# Side-chain choices in a minibinder for a MarR-type protein

A phenylalanine ring projects from a helix of the target, an HTH marR-type domain-containing protein from Micrococcales, amid small nonpolar residues bordered by charged ones. All structures and binding outcomes here are predicted from models of the complex, not measured.

Target sequence: MSEIQSAPPAAAIAEADVPWLSDDEQRAWRAYLRGSRALEVILDAELQAVGVSLAEYELLSMLSEAPCLTMRMSKLADQTVQSRSRVTHTATRLQRRGWVERHPAPDDGRGIQLHLTDDGLAAVRFAARVHATGVQEHLIRQMDPALFRSLGDAMDKVRTHLLGEQPANYNP

Starting minibinder, 84 residues: LRPYEEVFRMFQAFLNWLERLKRENLKVEKERMLEIKRIFVELADEMIRKIPDGKKGNKLKRKIRKVIKKIKKVFREIFGPDDD

Predicted complex (target, then binder):
Amino acid sequence: MSEIQSAPPAAAIAEADVPWLSDDEQRAWRAYLRGSRALEVILDAELQAVGVSLAEYELLSMLSEAPCLTMRMSKLADQTVQSRSRVTHTATRLQRRGWVERHPAPDDGRGIQLHLTDDGLAAVRFAARVHATGVQEHLIRQMDPALFRSLGDAMDKVRTHLLGEQPANYNP
Amino acid sequence: LRPYEEVFRMFQAFLNWLERLKRENLKVEKERMLEIKRIFVELADEMIRKIPDGKKGNKLKRKIRKVIKKIKKVFREIFGPDDD
Repeated sequence: MSEIQSAPPAAAIAEADVPWLSDDEQRAWRAYLRGSRALEVILDAELQAVGVSLAEYELLSMLSEAPCLTMRMSKLADQTVQSRSRVTHTATRLQRRGWVERHPAPDDGRGIQLHLTDDGLAAVRFAARVHATGVQEHLIRQMDPALFRSLGDAMDKVRTHLLGEQPANYNP
Repeated sequence: LRPYEEVFRMFQAFLNWLERLKRENLKVEKERMLEIKRIFVELADEMIRKIPDGKKGNKLKRKIRKVIKKIKKVFREIFGPDDD
């Protein structure tokens, strides 16, 4: 007696083979999504109180730490995990404010570098004090230091999986 | 004096933002706003010490003192008298 053929694999696979999140996984996942969004909203709002958006601050702070206060726009996009067009839009706003300048890259005829001006450096140094104290109050002080380090380690694993290995900028 | 003038414009942005909070009766966390106000006060004191004396420098120092006084006034109007 032959067996009856089962229903189409798509229906059976959808119920049996989907790796649905457990209750604990779903709770942690939703907490991560909501917590990270709420954090971004408040940090941006506090920076806007001093006349800077979070998107602007991210580019300014990276430039302020770069050699000669200069970085390729492609590297800025890579390090912020943003599209080239989003970084270009933010750079255009910063340039209108007189905080950055665009220059052709010396070793790439099509590449563009951003340079942080003296006005931009003064602005980011002040905004950094507001931003750093905001990160301390809204994130770091809300947990034990060991838990915050574990959060960093966890996100590094995710970043490495998605973006590949990057050398950590270890202090020279 | 130009970098000091750019930072002074950030004091003005904060004052404008505080005036908007008062005008619109928006709720913000008092403790965090006190910390940000302290950062502005400390920076103002530093700038007043470092800006060179002279016609333009003294004018900028007066602007900084005036904007800080306004920031403190609007802050009291939103959050009440400084209670320590």

Each design is compared with the template, the best binder up to that point. Mutated residues always belong to the binder, and their contact partners to the target.

## Design 1

Q: Leu43, on the binder's second helix, rests against target Phe126. What does threonine in place of Leu43 do?

A: Predicted affinity rises sharply, and this becomes the template. Thr43 still meets Phe126 and hydrogen-bonds to target Arg129, while binder Phe11 reaches Phe126 and binder Glu35 pairs with Arg141. Threonine's methyl and hydroxyl probably suit this border between nonpolar and charged surface.

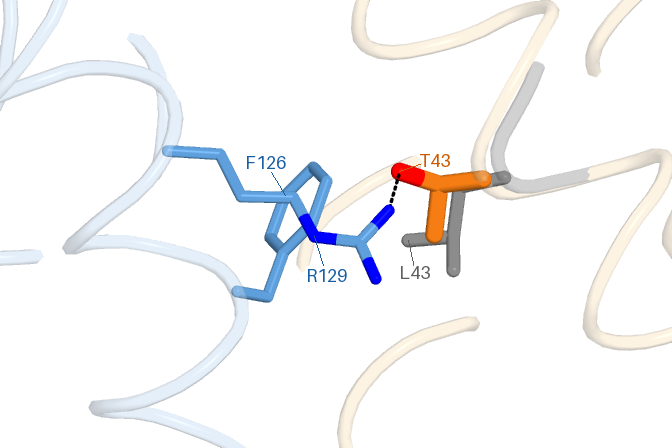
Threonine (orange) in place of Leu43 (gray), with target Phe126 and Arg129 (blue). The close-ups each come from a single predicted structure, whose polar contacts are dashed; only those that persist from model to model count as bonds in the text.

## Design 2

Q: Arg2, on the first helix, forms a salt bridge with target Asp119. Glu35, on the second, touches Thr133 and pairs with Arg141, near like-charged Glu137. What follows from methionine in place of Arg2 and isoleucine in place of Glu35?

A: A large predicted loss. Met2 has no stable partner, Ile35 keeps only Thr133, and binder Arg32 loses its hydrogen bonds. Removing both salt bridges may be responsible.

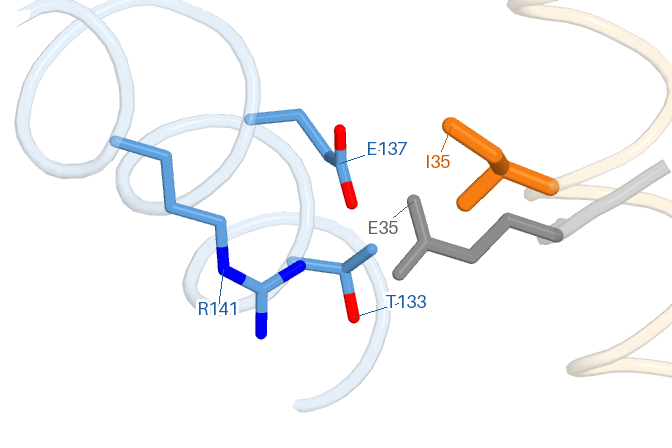
Isoleucine in place of Glu35, with target Thr133, Glu137 and Arg141.

## Design 3

Q: Phe40, on the second helix, lies against target Val50 and Phe126. How does lysine in place of Phe40 fare?

A: It ranks far lower. The model cannot place this binder reliably, but burying a charge in a nonpolar patch is a plausible cause.

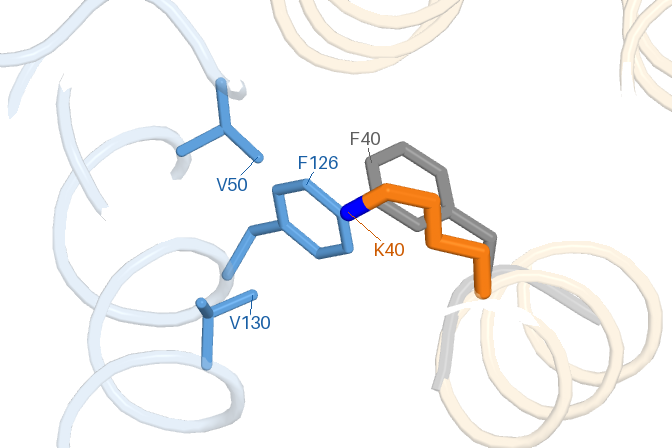
Lysine in place of Phe40, overlaid on the template's pose, with target Val50, Phe126 and Val130.

## Design 4

Q: Neighbouring Ile39 contacts target Arg129, Val130 and Thr133. What about leucine in place of Ile39?

A: Predicted affinity falls steeply. Leucine touches the same residues, so the contacts leave this unexplained.

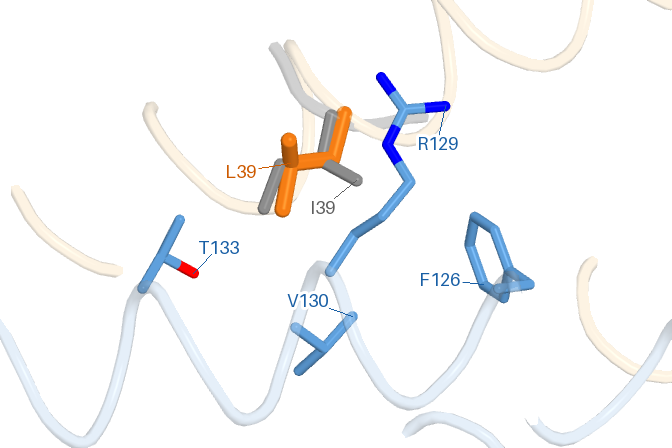
Leucine in place of Ile39, with target Phe126, Arg129, Val130 and Thr133.

## Design 5

Q: Glu6, on the first helix, hydrogen-bonds to target Trp99 and touches acidic Asp119; Glu35 pairs with Arg141. What happens with glutamine in place of Glu6 and leucine in place of Glu35?

A: The design ranks lower. Gln6 keeps the hydrogen bond and adds Ala122, while Leu35 meets Thr133 and Glu137. Losing the Arg141 bridge and binder Arg32's bond to Val130 may outweigh the relief of charge repulsion.

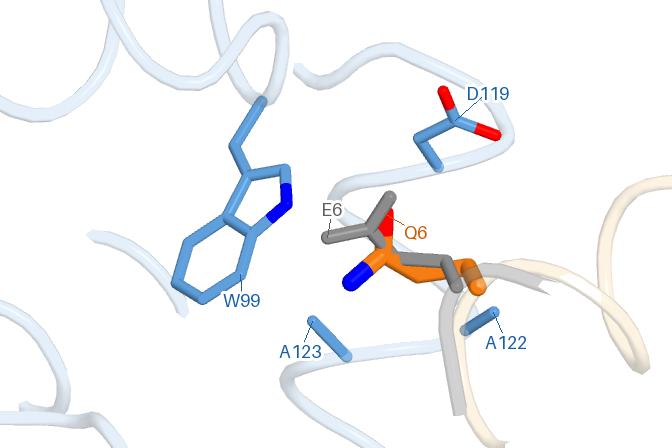
Glutamine in place of Glu6, with target Trp99, Asp119, Ala122 and Ala123.

## Design 6

Q: Trp17, on the first helix, leans on target Ala49, and Glu35 on Thr133. How do threonine in place of Trp17 and methionine in place of Glu35 perform?

A: Predicted affinity decreases greatly. Thr17 hydrogen-bonds to Ala49's backbone, and Met35 meets target Glu46, Thr133 and Gly134. Salt bridges to target Glu46 and Arg141 disappear, which may matter, as may the missing aromatic ring.

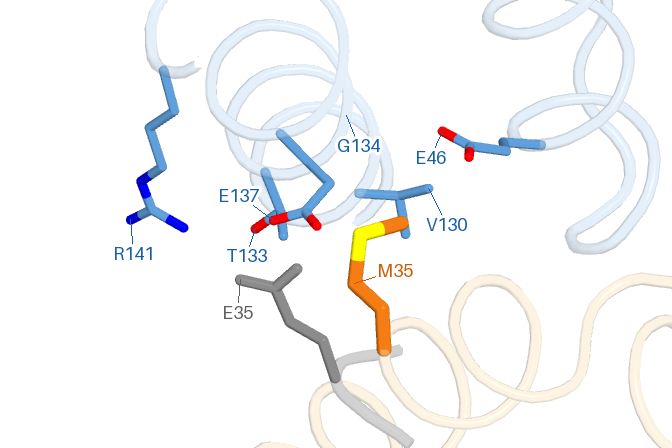
Methionine in place of Glu35, with target Glu46, Thr133, Gly134 and Arg141.

## Design 7

Q: Arg32, on the second helix, pairs with target Glu46, hydrogen-bonds to Thr133 and Val130's backbone, and touches Glu137 and His138. What does glutamine in place of Arg32 bring?

A: The predicted loss is large. Gln32 retains only the Thr133 bond and Glu137 contact. In this template, arginine's reach and charge appear valuable near the acidic residues.

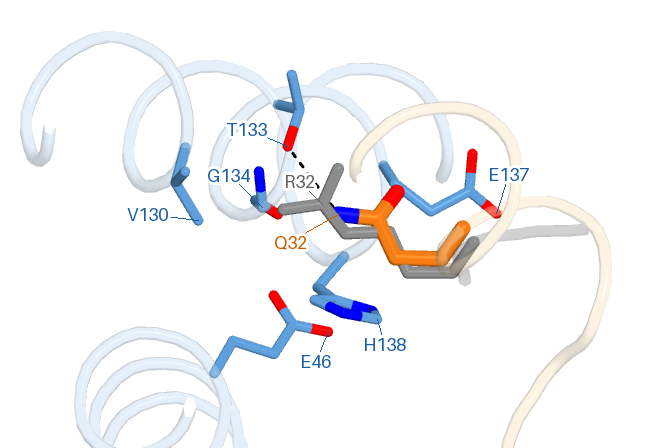
Glutamine in place of Arg32, with target Glu46, Val130, Thr133, Glu137 and His138.

## Design 8

Q: Phe11, on the first helix, meets target Phe126. Where does arginine in place of Phe11 rank?

A: Far lower. Arg11 finds no lasting contact, the binder shifts, and its Arg2 separates from Asp119. A charged group probably substitutes poorly for contact between nonpolar rings.

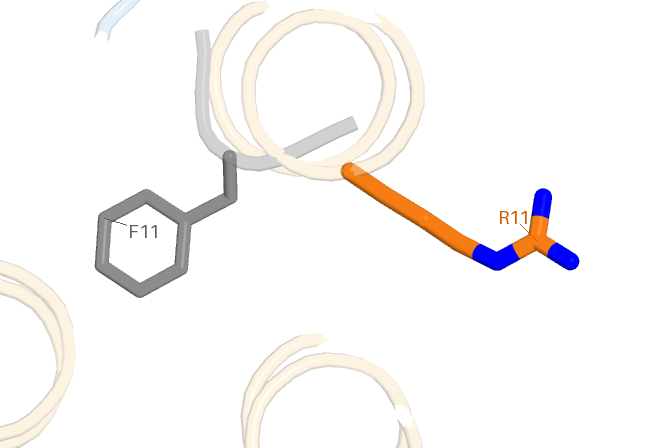
Arginine in place of Phe11, with the template overlaid on the new pose.

## Design 9

Q: Glu6 still bonds to target Trp99 beside Asp119. What is the effect of threonine in place of Glu6?

A: A predicted gain, giving a new template. Thr6 gives up the hydrogen bond but nestles against Trp99 and Ala123, and binder Pro3 reaches Asp118. Removing a negative charge beside Asp119 likely helps.

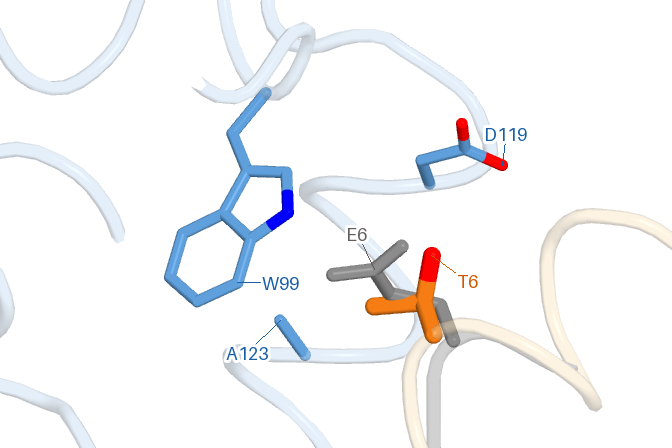
Threonine in place of Glu6, with target Trp99, Asp119 and Ala123.

## Design 10

Q: Arg32 bonds to target Glu46, Val130 and Thr133, while Phe40 touches Val50 and Phe126. What comes of threonine in place of Arg32 and valine in place of Phe40?

A: Predicted affinity is about unchanged, and the template stays. Thr32 touches only target Glu46, and Val40 only Phe126. New first-helix contacts, including binder Met10 with Trp99, may offset arginine's lost bonds.

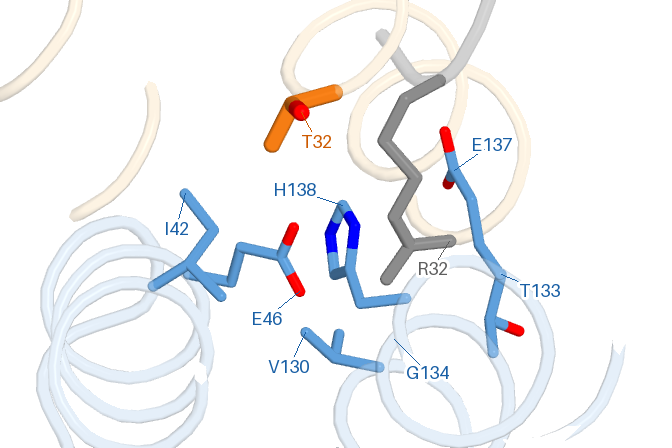
Threonine in place of Arg32, with target Glu46, Val130, Thr133, Glu137 and His138.

## Design 11

Q: Glu35 now touches target Thr133 near Glu137, without the Arg141 bridge. How does arginine in place of Glu35 compare?

A: It ranks much lower. Arg35 pairs with target Glu46, touches Glu137 and hydrogen-bonds to His138. These attractive contacts may come at the first helix's expense: binder Pro3 leaves Asp118, Thr6 leaves Trp99, and Phe14 loses its backbone bond to Ala49.

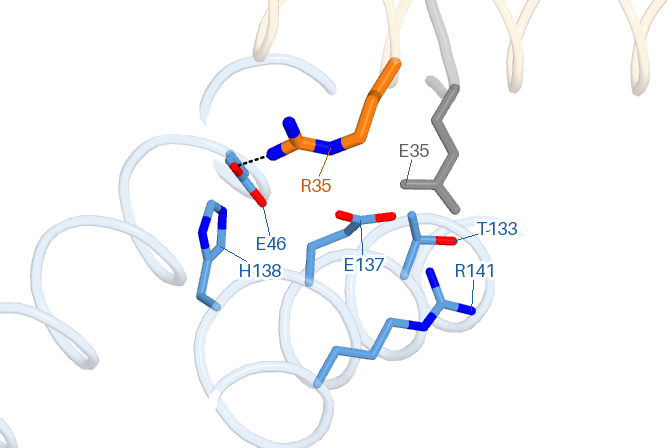
Arginine in place of Glu35, with target Glu46, Thr133, Glu137 and His138.

## Design 12

Q: Arg2 pairs with target Asp119, and Phe40 spans Val50 and Phe126. What results from serine in place of Arg2 and valine in place of Phe40?

A: Predicted affinity increases, and both mutations enter the template. Ser2 hydrogen-bonds to Asp119, Val40 keeps Phe126, and binder Met10 and Phe14 gain Trp99 and Val50 respectively. Smaller side chains may let the first helix settle closer, though neither mutation is tested alone.

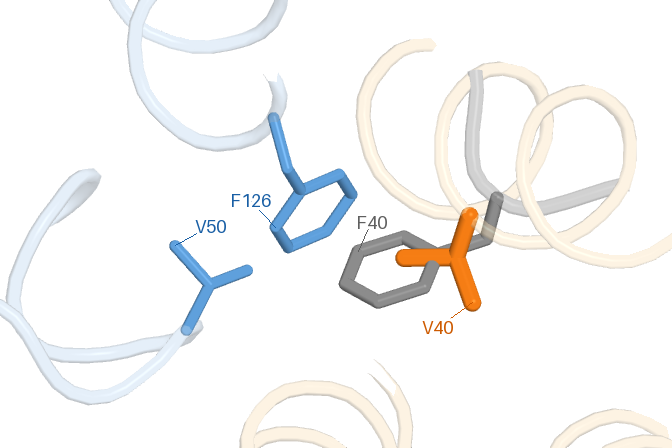
Valine in place of Phe40, with target Val50 and Phe126.

## Design 13

Q: Glu35 now contacts only target Thr133. What does methionine in place of Glu35 do by itself?

A: The design ranks about level and is not kept. Met35 adds Gly134 while binder Arg32 loses Thr133 and Glu137, possibly an even trade. This casts suspicion on Thr17 in Design 6, although the templates differ.

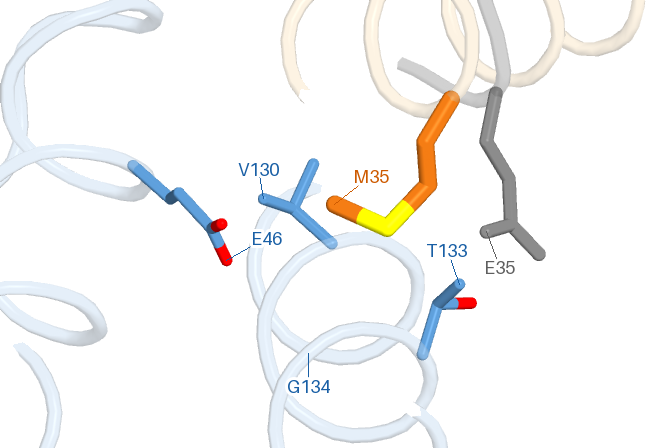
Methionine in place of Glu35, with target Glu46, Val130, Thr133 and Gly134.

## Design 14

Q: Glu29, in a binder loop, lies near like-charged target Glu137. What about glycine in place of Glu29?

A: Predicted affinity holds roughly steady, so Glu29 stays. Gly29 has no persistent contact, and binder Arg32 regains its bond to Val130. The repulsion is probably weak.

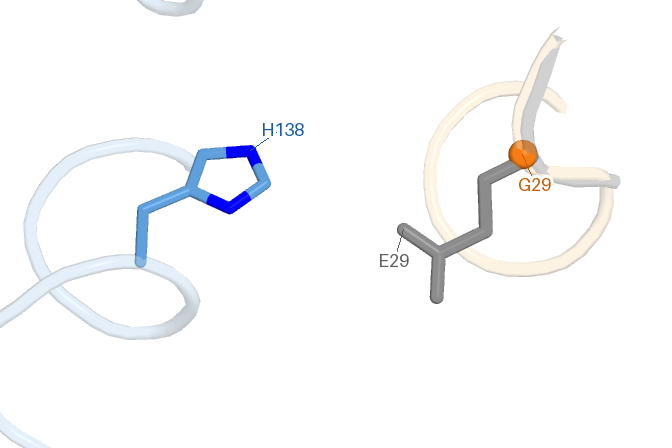
Glycine in place of Glu29, with target His138.

## Design 15

Q: Arg23, on the first helix, has no regular target partner. How does lysine in place of Arg23 rank?

A: About the same, leaving the template unchanged. Lysine also lacks a partner and preserves the charge, which likely explains the tie.

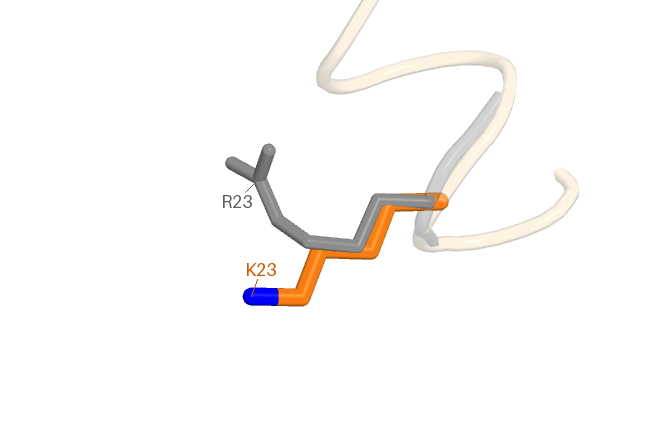
Lysine in place of Arg23.

## Design 16

Q: Thr6 sits against target Trp99 and Asp119. What happens with valine in place of Thr6?

A: There is no clear predicted gain or loss, and Thr6 remains. Similarly shaped valine keeps both contacts and adds Ala123, suggesting the hydroxyl is dispensable.

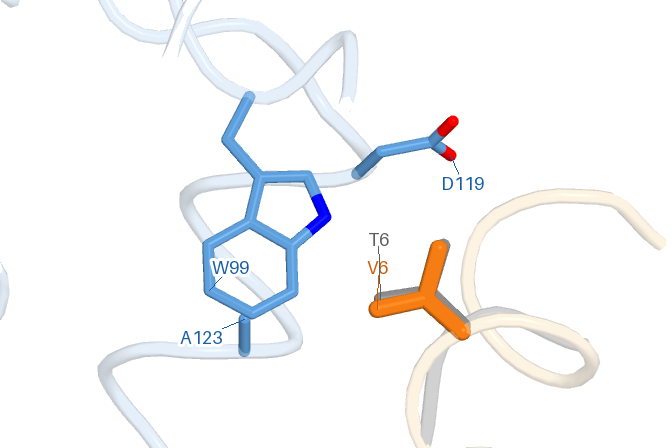
Valine in place of Thr6, with target Trp99, Asp119 and Ala123.

## Design 17

Q: Met10, on the first helix, reaches target Trp99, Ala123 and Phe126. How does valine in place of Met10 fare?

A: Predicted affinity falls. Val10 touches Val50 and Phe126, and binder Phe14 loses its backbone bond to Ala49. Valine seems too short to fill methionine's space.

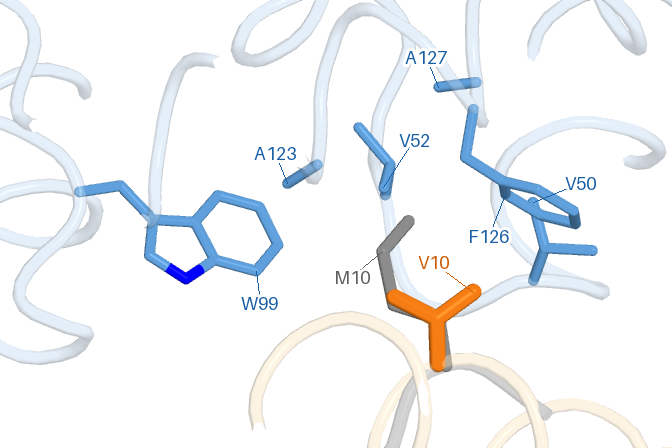
Valine in place of Met10, with target Val50, Trp99, Ala123 and Phe126.

## What this target wants

Design 12 ranks highest, far above the start, carrying Ser2, Thr6, Val40 and Thr43.

Its sequence: LSPYETVFRMFQAFLNWLERLKRENLKVEKERMLEIKRIVVETADEMIRKIPDGKKGNKLKRKIRKVIKKIKKVFREIFGPDDD

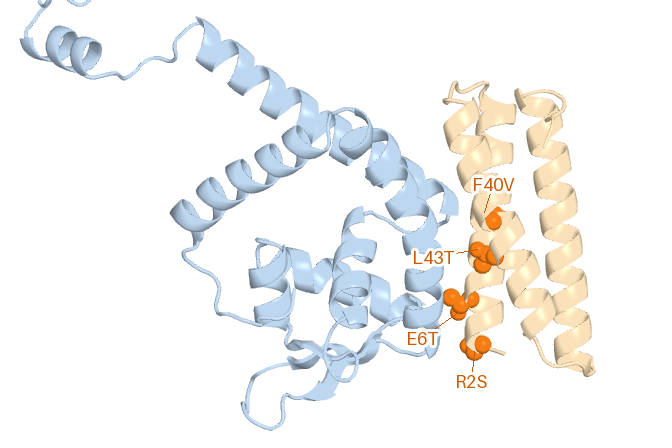
The final complex, with the target pale blue, the binder pale orange and side chains that differ from the start as orange spheres.

The predictions favor a nonpolar core around target Phe126 and Val130, built from long Met10, aromatic Phe11, isoleucine specifically at binder position 39, and a hydrophobic residue at 40. Binder Phe14 and Trp17 cover target Ala49.

At the edges, they favor binder Thr43 beside target Arg129, a compact neutral residue at position 6 near target Asp119, and Ser2 when paired with Val40. Arginine suits binder position 32 opposite target Glu46, although threonine is tolerated when introduced with Val40.

In the binder, the models argue against positive charges at 11, 35 and 40, glutamine at 32, leucine at 39 and a short side chain at 10.